# Editing a minibinder against a DUF371 domain-containing protein

The target is a DUF371 domain-containing protein from unclassified Halobacteriales.

Target sequence: MTHTETIQAHGHENVSAEHASTFEVTSDDFLTPAGDCILAIGADRAPADFAGAFVAACRDADATIMVTLDTDEHTDRIEARGDPDLSFESDRSLVGRTSDYADERTVAVEADKAARDLNSDLVAALADGAPLTVTLTVG

Starting binder sequence: GLSKKEKRKLIKALMKEGVEAGMTKEEFKIFVLKTLGLSSEEDKQIVEELLSDYMRMKQYYEKELEKNQ

Predicted starting complex, target first:
């Protein structure tokens, strides 16, 4: 049983993707240089909008969560794990983490990439404001 | 000894102070380690994993200051 959630967002001139342990997509309409984990803003959905079946599947430490990041010309993928503590309560931010820390924004833990590990051409496109499709698949 | 969960809670409690003092993320990391008496490599990793939360709080604080100017 595979469950999928999709978010549409877009980059911003301040996207740097330099953060060593997280990546983030947010519904905020702004990004300052301080936000070095943020890949995209203006997200049309947040973790609180995800279907219950998807959320339930992610609340399992043995679950594999794939995060696929697509611009028109570039794709990157992040493999991560679920966790029973994932709450999916945030209505603003989606965060993936290379650690096991789960807060209200965290949707995936034990990720094999943080923001700074992403494809540099994809990051450059996001820094030009490119549209981004985020696809989360569990199962 | 404090658990990882307890350490995270203490670190998060210091974030508002760091943001209001204008600390960079590196300054905040040093501040937290000193204030909480944390020195192990594991402790440094716990602080590192929370720096994104700190930078998010800092970003919001900076946005609020812009609104008041």
């Amino acid at each position: 049983m595979t469950h999928t959630e999709t978010i549409q967002a877009h980059g911003h001139e301040n996207v740097s993707a330099e953060h060593a342990s997280t990546f983030e997509v947010t519904s905020d309409d702004f990004l300052t240089p301080a936000g070095d984990c943020i890949l995209a803003i203006g997200a049309d959905r947040a973790p609180a909008d995800f279907a219950g079946a998807f959320v339930a599947a992610c609340r399992d430490a043995d679950a594999t969560i794939m995060v696929t990041l697509d611009t028109d010309e570039h794709t990157d993928r992040i493999e991560a794990r679920g966790d029973p503590d994932l709450s999916f309560e945030s209505d603003r931010s989606l965060v993936g983490r290379t650690s096991d820390y789960a807060d209200e924004r965290t949707v995936a833990v034990e990720a094999d990439k943080a923001a700074r590990d992403l494809n540099s051409d994809l990051v450059a496109a996001l820094a030009d404001g490119a549209p981004l499709t985020v696809t989360l698949t569990v199962g | 000894g404090l658990s990882k969960k307890e350490k995270r809670k203490l670190i998060k409690a210091l974030m508002k102070e760091g943001v209001e003092a204008g600390m960079t993320k590196e300054e905040f990391k040093i501040f937290v380690l000193k204030t909480l008496g944390l020195s192990s490599e594991e402790d440094k990793q716990i602080v590192e994993e929370l720096l994104s939360d700190y930078m998010r709080m800092k970003q919001y604080y900076e946005k609020e200051l812009e609104k008041n100017q």

All structures and binding effects here are computed predictions, and none was measured in an experiment.

## 1. Gln59→Ser

Gln59→Ser, in the binder's third helix, leaves predicted binding about the same. Neither the mutant nor its parent, the starting design, has a reliable placement on the target, so there are no contacts to compare. The edit is dropped.

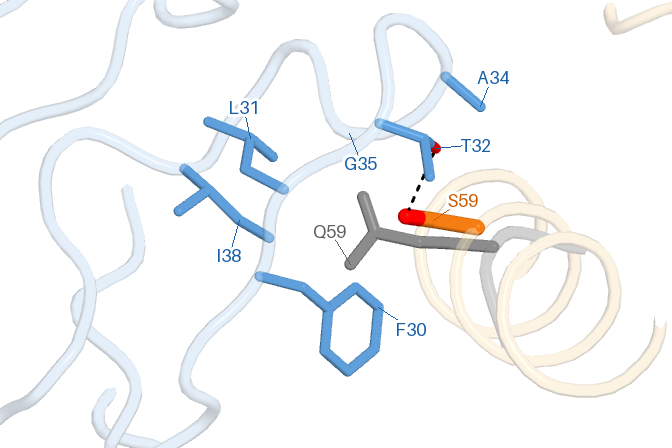
Gln59→Ser near Phe30, Thr32 and Ala34, with the old side chain in gray, the new one in orange and target residues in blue. In every panel, a dashed line is a polar contact in that particular model; the discussion ignores those that don't recur across predictions.

## 2. Lys4→Arg

With Lys4→Arg in the first helix, predicted affinity holds level. Arginine keeps the positive charge and forms a salt bridge with the target's Asp100. The parent's uncertain position leaves it unclear whether lysine could do the same. Lys4 stays.

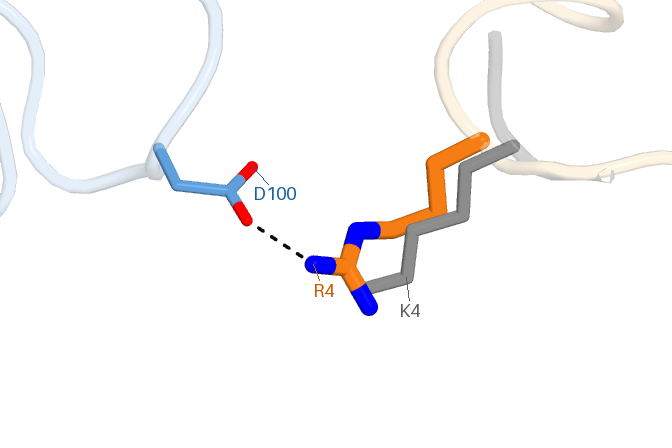
Lys4→Arg beside the target's Asp100.

## 3. Lys63→Tyr

Lys63→Tyr, late in the third helix, is predicted to boost binding. Where the parent had no dependable docking position, Tyr63 now rests against Phe30 in a target loop. An aromatic ring offers a broader, more rigid surface than lysine, which probably helps settle the helix there. This mutant becomes the parent.

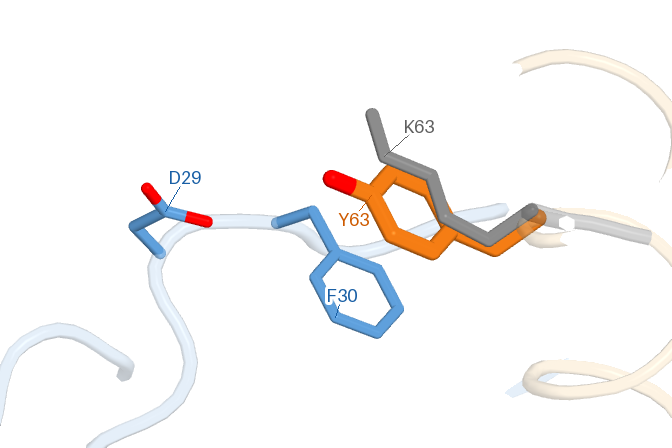
Lys63→Tyr with the target's Asp29 and Phe30.

## 4. Glu48→Leu, Tyr60→Lys and Tyr63→Leu

Combining Glu48→Leu, Tyr60→Lys and Tyr63→Leu in the third helix gives a mutant expected to be a far weaker binder. In the parent, Glu48 grazes the target's His19, Ala20 and Ser21, Tyr60 brushes Arg92, and Tyr63 lies against Phe30. The mutant can no longer be placed with confidence. Losing the ring at 63 is a plausible cause, but the edits cannot be separated here, and all are discarded.

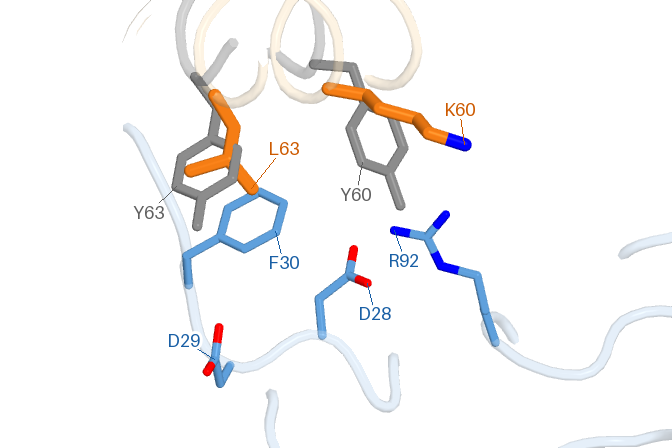
Tyr63→Leu and Tyr60→Lys near the target's Asp28, Asp29, Phe30 and Arg92.

## 5. Gln59→Ser

On the parent carrying Tyr63, Gln59→Ser has a neutral predicted effect. Glutamine lies along the target loop at Phe30, Leu31 and Thr32, hydrogen bonding to the backbone of Thr32 and Gly35. Serine keeps the bond to the Thr32 backbone, adds another to that residue and touches Ala34. The new contacts seem to offset the lost ones, and the parent is unchanged.

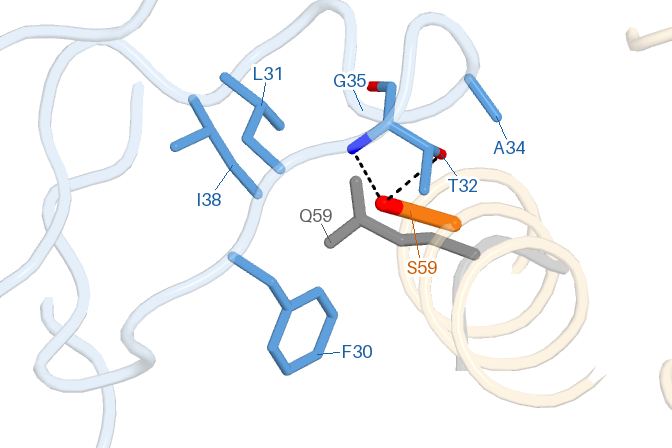
Gln59→Ser beside the target's Phe30, Leu31, Thr32, Ala34 and Gly35.

## 6. Arg56→Ser

Predicted binding hardly moves with Arg56→Ser in the third helix. Arginine forms salt bridges with the target's Glu24 and Asp28, hydrogen bonds to Thr26 and Ser93, and packs against Ile38, but it also sits near the positive Arg92 and Arg105. Serine simply hydrogen bonds to Glu24 and Arg105, while the binder's Lys12 gains salt bridges with the target's Asp103 and Glu104.

In a patch of mixed charge, relief from repulsion may make up for lost attraction. The edit is not kept.

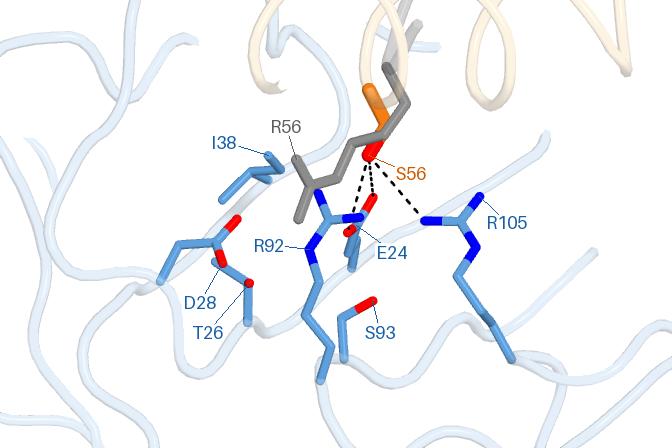
Arg56→Ser among the target's Glu24, Asp28, Arg92 and Arg105.

## 7. Asp53→Tyr

Asp53→Tyr, midway along the third helix, is predicted to bind about as well as the parent. Aspartate makes salt bridges with the target's Arg97 and Arg105, though close to the negative Asp103. Tyrosine only skims Arg105. Removing the repulsion may compensate, but the contacts do not fully explain why losing the salt bridges costs so little. Asp53 remains.

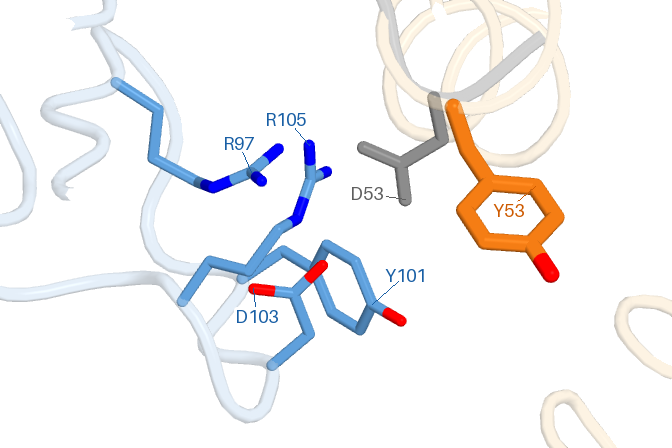
Asp53→Tyr with the target's Arg97, Asp103 and Arg105.

## 8. Glu49→Asp

Predicted affinity rises sharply with Glu49→Asp in the third helix. Both residues make a backbone hydrogen bond to the target's Arg97 and a hydrogen bond to Ser99. Glutamate, however, lies close to the negative Asp100, whereas the shorter aspartate avoids it and packs against Tyr101.

Nearby, the binder's Glu48 gains a hydrogen bond to the target's Ser21 and Met55 meets Asp36, although some contacts go, including the salt bridge from Asp53 to Arg97. Less repulsion and a reseated helix are likely reasons for the gain. This mutant is the new parent.

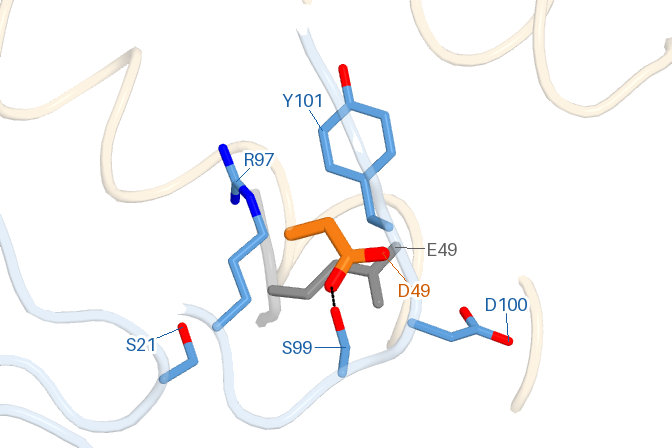
Glu49→Asp near the target's Arg97, Ser99, Asp100 and Tyr101.

## 9. Tyr60→Lys

Tyr60→Lys alone makes no real difference to predicted binding. Neither side chain holds a lasting contact with the target in this setting. That suggests the other edits mattered more in mutant 4, although its parent was different. Tyr60 is retained.

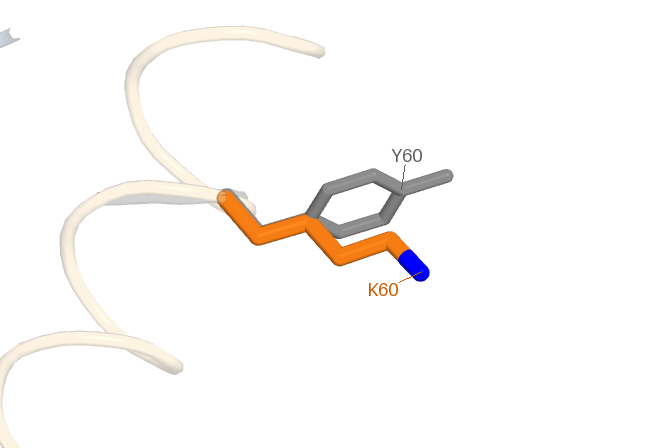
Tyr60→Lys, with no target residue close enough to be drawn.

## 10. Gln45→Lys

For Gln45→Lys, early in the third helix, the predicted effect is strongly negative. Glutamine only just reaches the target's Ser99, and lysine makes no persistent contact, which does little to explain the drop.

The interface shifts elsewhere: the binder's Glu48 loses its hold on Ser21 and Asp49 leaves Tyr101, while Arg8 gains a salt bridge with the target's Asp100. The added charge may disturb how the helix sits. The edit is set aside.

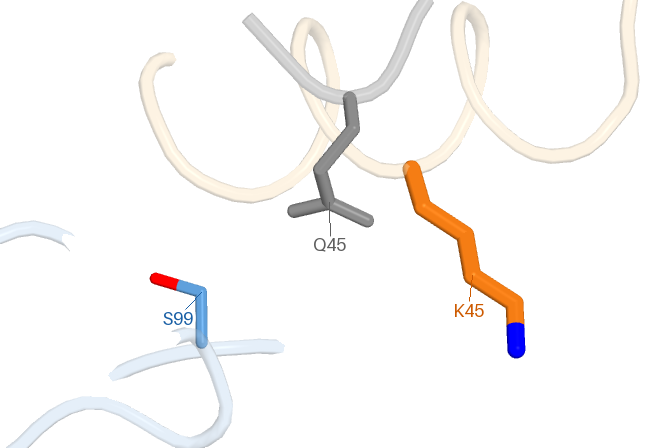
Gln45→Lys beside the target's Ser99.

## 11. Ser52→Gly, Arg56→Ser and Gln59→Ser

The mutant with Ser52→Gly, Arg56→Ser and Gln59→Ser, all on one face of the third helix, is expected to be a stronger binder. Ser52 packed against the target's His19 and Thr22, whereas Gly52 hydrogen bonds to His19 through its backbone. Ser56 trades arginine's salt bridges and repulsions for a hydrogen bond to Glu24, and Ser59 gives up glutamine's packing but bonds to Thr32.

In the first helix, Lys4 and Arg8 gain salt bridges with the target's Asp100, and Lys12 a hydrogen bond to Tyr101. Smaller side chains may let the binder settle closer. The serine edits were each neutral on an earlier parent, but glycine is untested alone, so the credit belongs to the set. All three are carried forward.

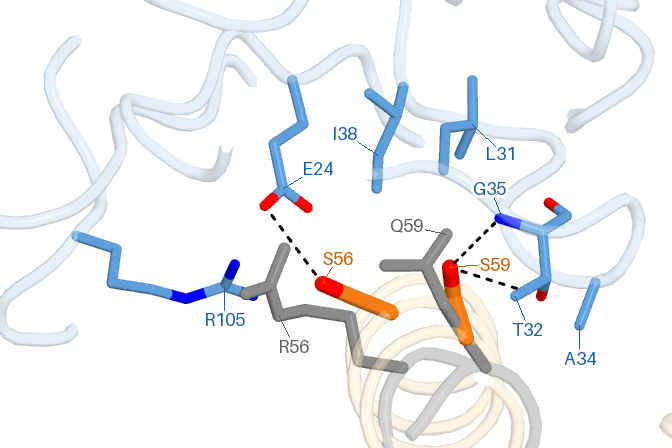
Gln59→Ser and Arg56→Ser with the target's Glu24, Thr32, Ala34 and Arg105.

## 12. Asp53→His

Asp53→His is predicted to diminish binding. Histidine leans on the target's Arg105 but gives up aspartate's salt bridges to it and to Arg97. The binder's Lys4 and Arg8 also lose their salt bridges with Asp100. Since tyrosine was tolerated here on an earlier parent, the cost may reflect this wider shift, or a greater reliance on Asp53 in the present parent. Aspartate stays.

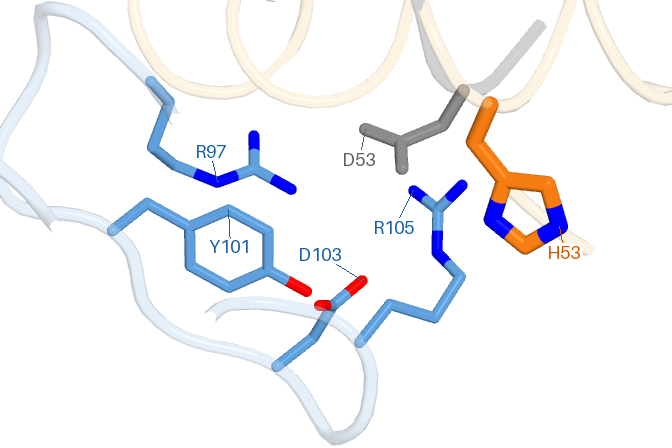
Asp53→His near the target's Arg97, Tyr101, Asp103 and Arg105.

## 13. Ser56→Gly

With Ser56→Gly, predicted affinity falls. Serine hydrogen bonds to Glu24 on a target strand, and glycine makes no stable contact. Arginine and serine both engage Glu24, so the position appears to need a side chain able to do so. Another glycine may also loosen the helix. The parent keeps Ser56.

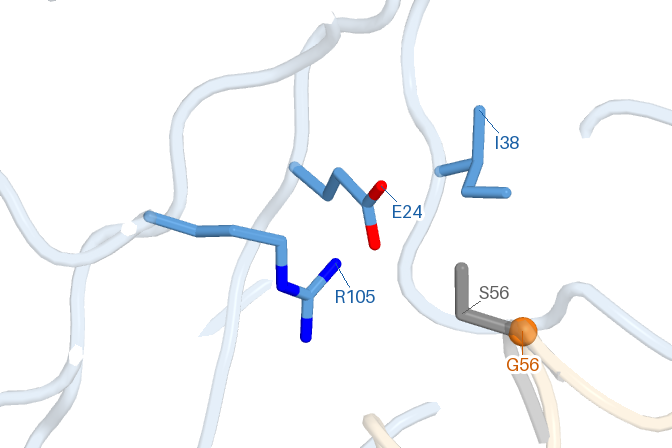
Ser56→Gly with the target's Glu24, Ile38 and Arg105.

## 14. Lys4→Leu, Gly52→Met and Glu62→Arg

With Lys4→Leu, Gly52→Met and Glu62→Arg together, the mutant is predicted to bind far worse. In the parent, Lys4 pairs with the target's Asp100, the Gly52 backbone bonds to His19, and Glu62, late in the third helix, touches and hydrogen bonds to Thr32. The mutant has no trustworthy bound position. A lost charge, added bulk and a reversed charge could each contribute, and none of the edits is kept.

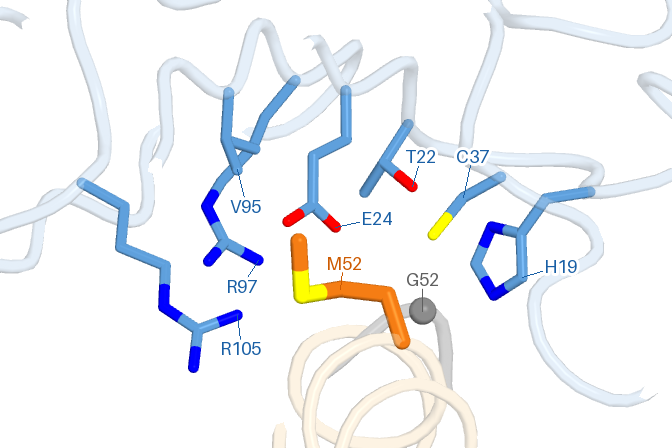
Gly52→Met near the target's His19, Thr22, Cys37 and Val95.

## 15. Ser59→Asn

Ser59→Asn leaves predicted affinity essentially unchanged. Asparagine preserves serine's hydrogen bonds to the target's Thr32 and adds packing against Phe30, Ala34 and Gly35, while the binder's Ser56 gains a bond to Arg105. Glutamine, serine and asparagine all reach the Thr32 backbone, which may be why they perform alike. Ser59 stays.

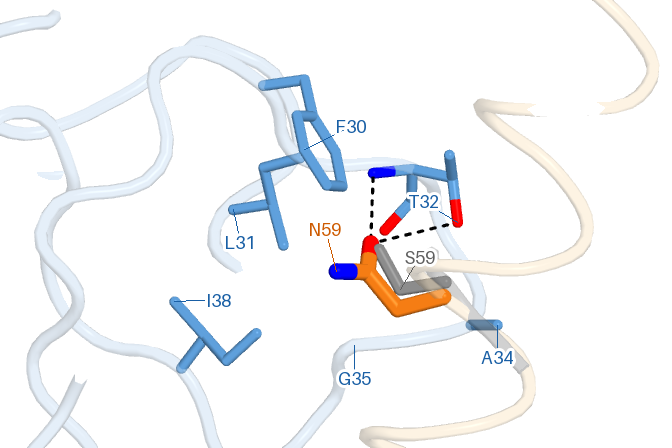
Ser59→Asn beside the target's Phe30, Thr32, Ala34 and Gly35.

## 16. Lys12→Phe, Gly52→Leu and Glu62→Asn

The predicted effect of Lys12→Phe, Gly52→Leu and Glu62→Asn is heavily negative. Lys12, in the first helix, packs against and hydrogen bonds to the target's Tyr101 and forms a salt bridge with Asp103; phenylalanine keeps none of this. Leu52 meets Thr22, Cys37 and Val95 but loses glycine's bond to His19. Asn62 still touches Thr32, without the hydrogen bond.

The binder's Lys4 and Arg8 also let go of Asp100. New hydrophobic packing does not seem to repay these polar losses, though no single edit can be blamed. The parent stands.

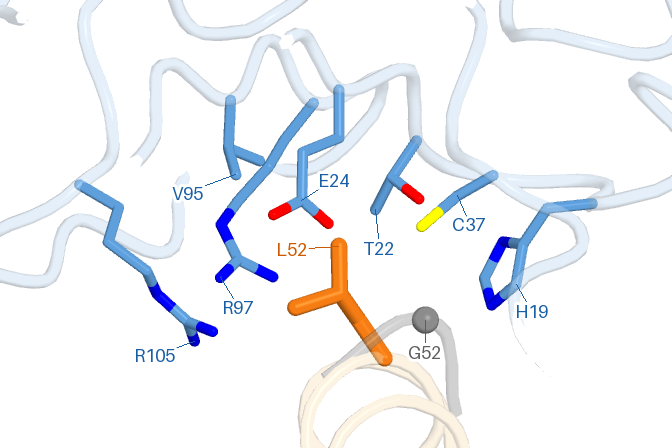
Gly52→Leu among the target's His19, Thr22, Cys37 and Val95.

## The best design

Mutant 11 is the best overall, carrying Glu49→Asp, Ser52→Gly, Arg56→Ser, Gln59→Ser and Lys63→Tyr. It is predicted to bind far better than the starting design, with a confidently modelled interface.

Final binder sequence: GLSKKEKRKLIKALMKEGVEAGMTKEEFKIFVLKTLGLSSEEDKQIVEDLLGDYMSMKSYYEYELEKNQ

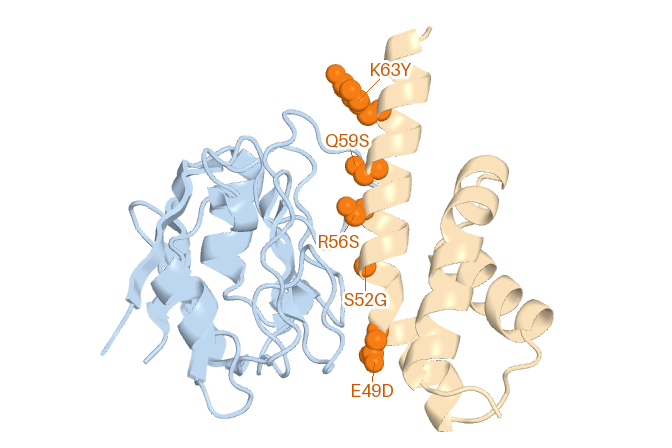
The final complex, with the target in pale blue, the binder in pale orange and side chains that differ from the start as orange spheres.

## What this target wants from a binder

The predictions favor a third helix that lies along the target with compact side chains in its middle. The best-supported choices are tyrosine at binder position 63, against the target's Phe30, and aspartate at 49, beside Ser99 but clear of Asp100. Position 56 suits a hydrogen bond donor for Glu24, and 59 accepts serine, asparagine or glutamine for Thr32. Gly52, facing His19, is favored as part of a set with both serines. Asp53 is the safer choice opposite Arg97 and Arg105, although tyrosine was tolerated earlier.

In the first helix, the models favor the positive Lys4, Arg8 and Lys12 facing the target loop that holds Asp100, Tyr101 and Asp103. These were never removed singly, and neither was Glu62, which bonds to Thr32.

The predictions argue against glutamate at 49, lysine at 45, histidine at 53 and glycine at 56. They also discourage bulk at 52 and hydrophobic replacements for the first helix's lysines, though those edits were only tried in combination.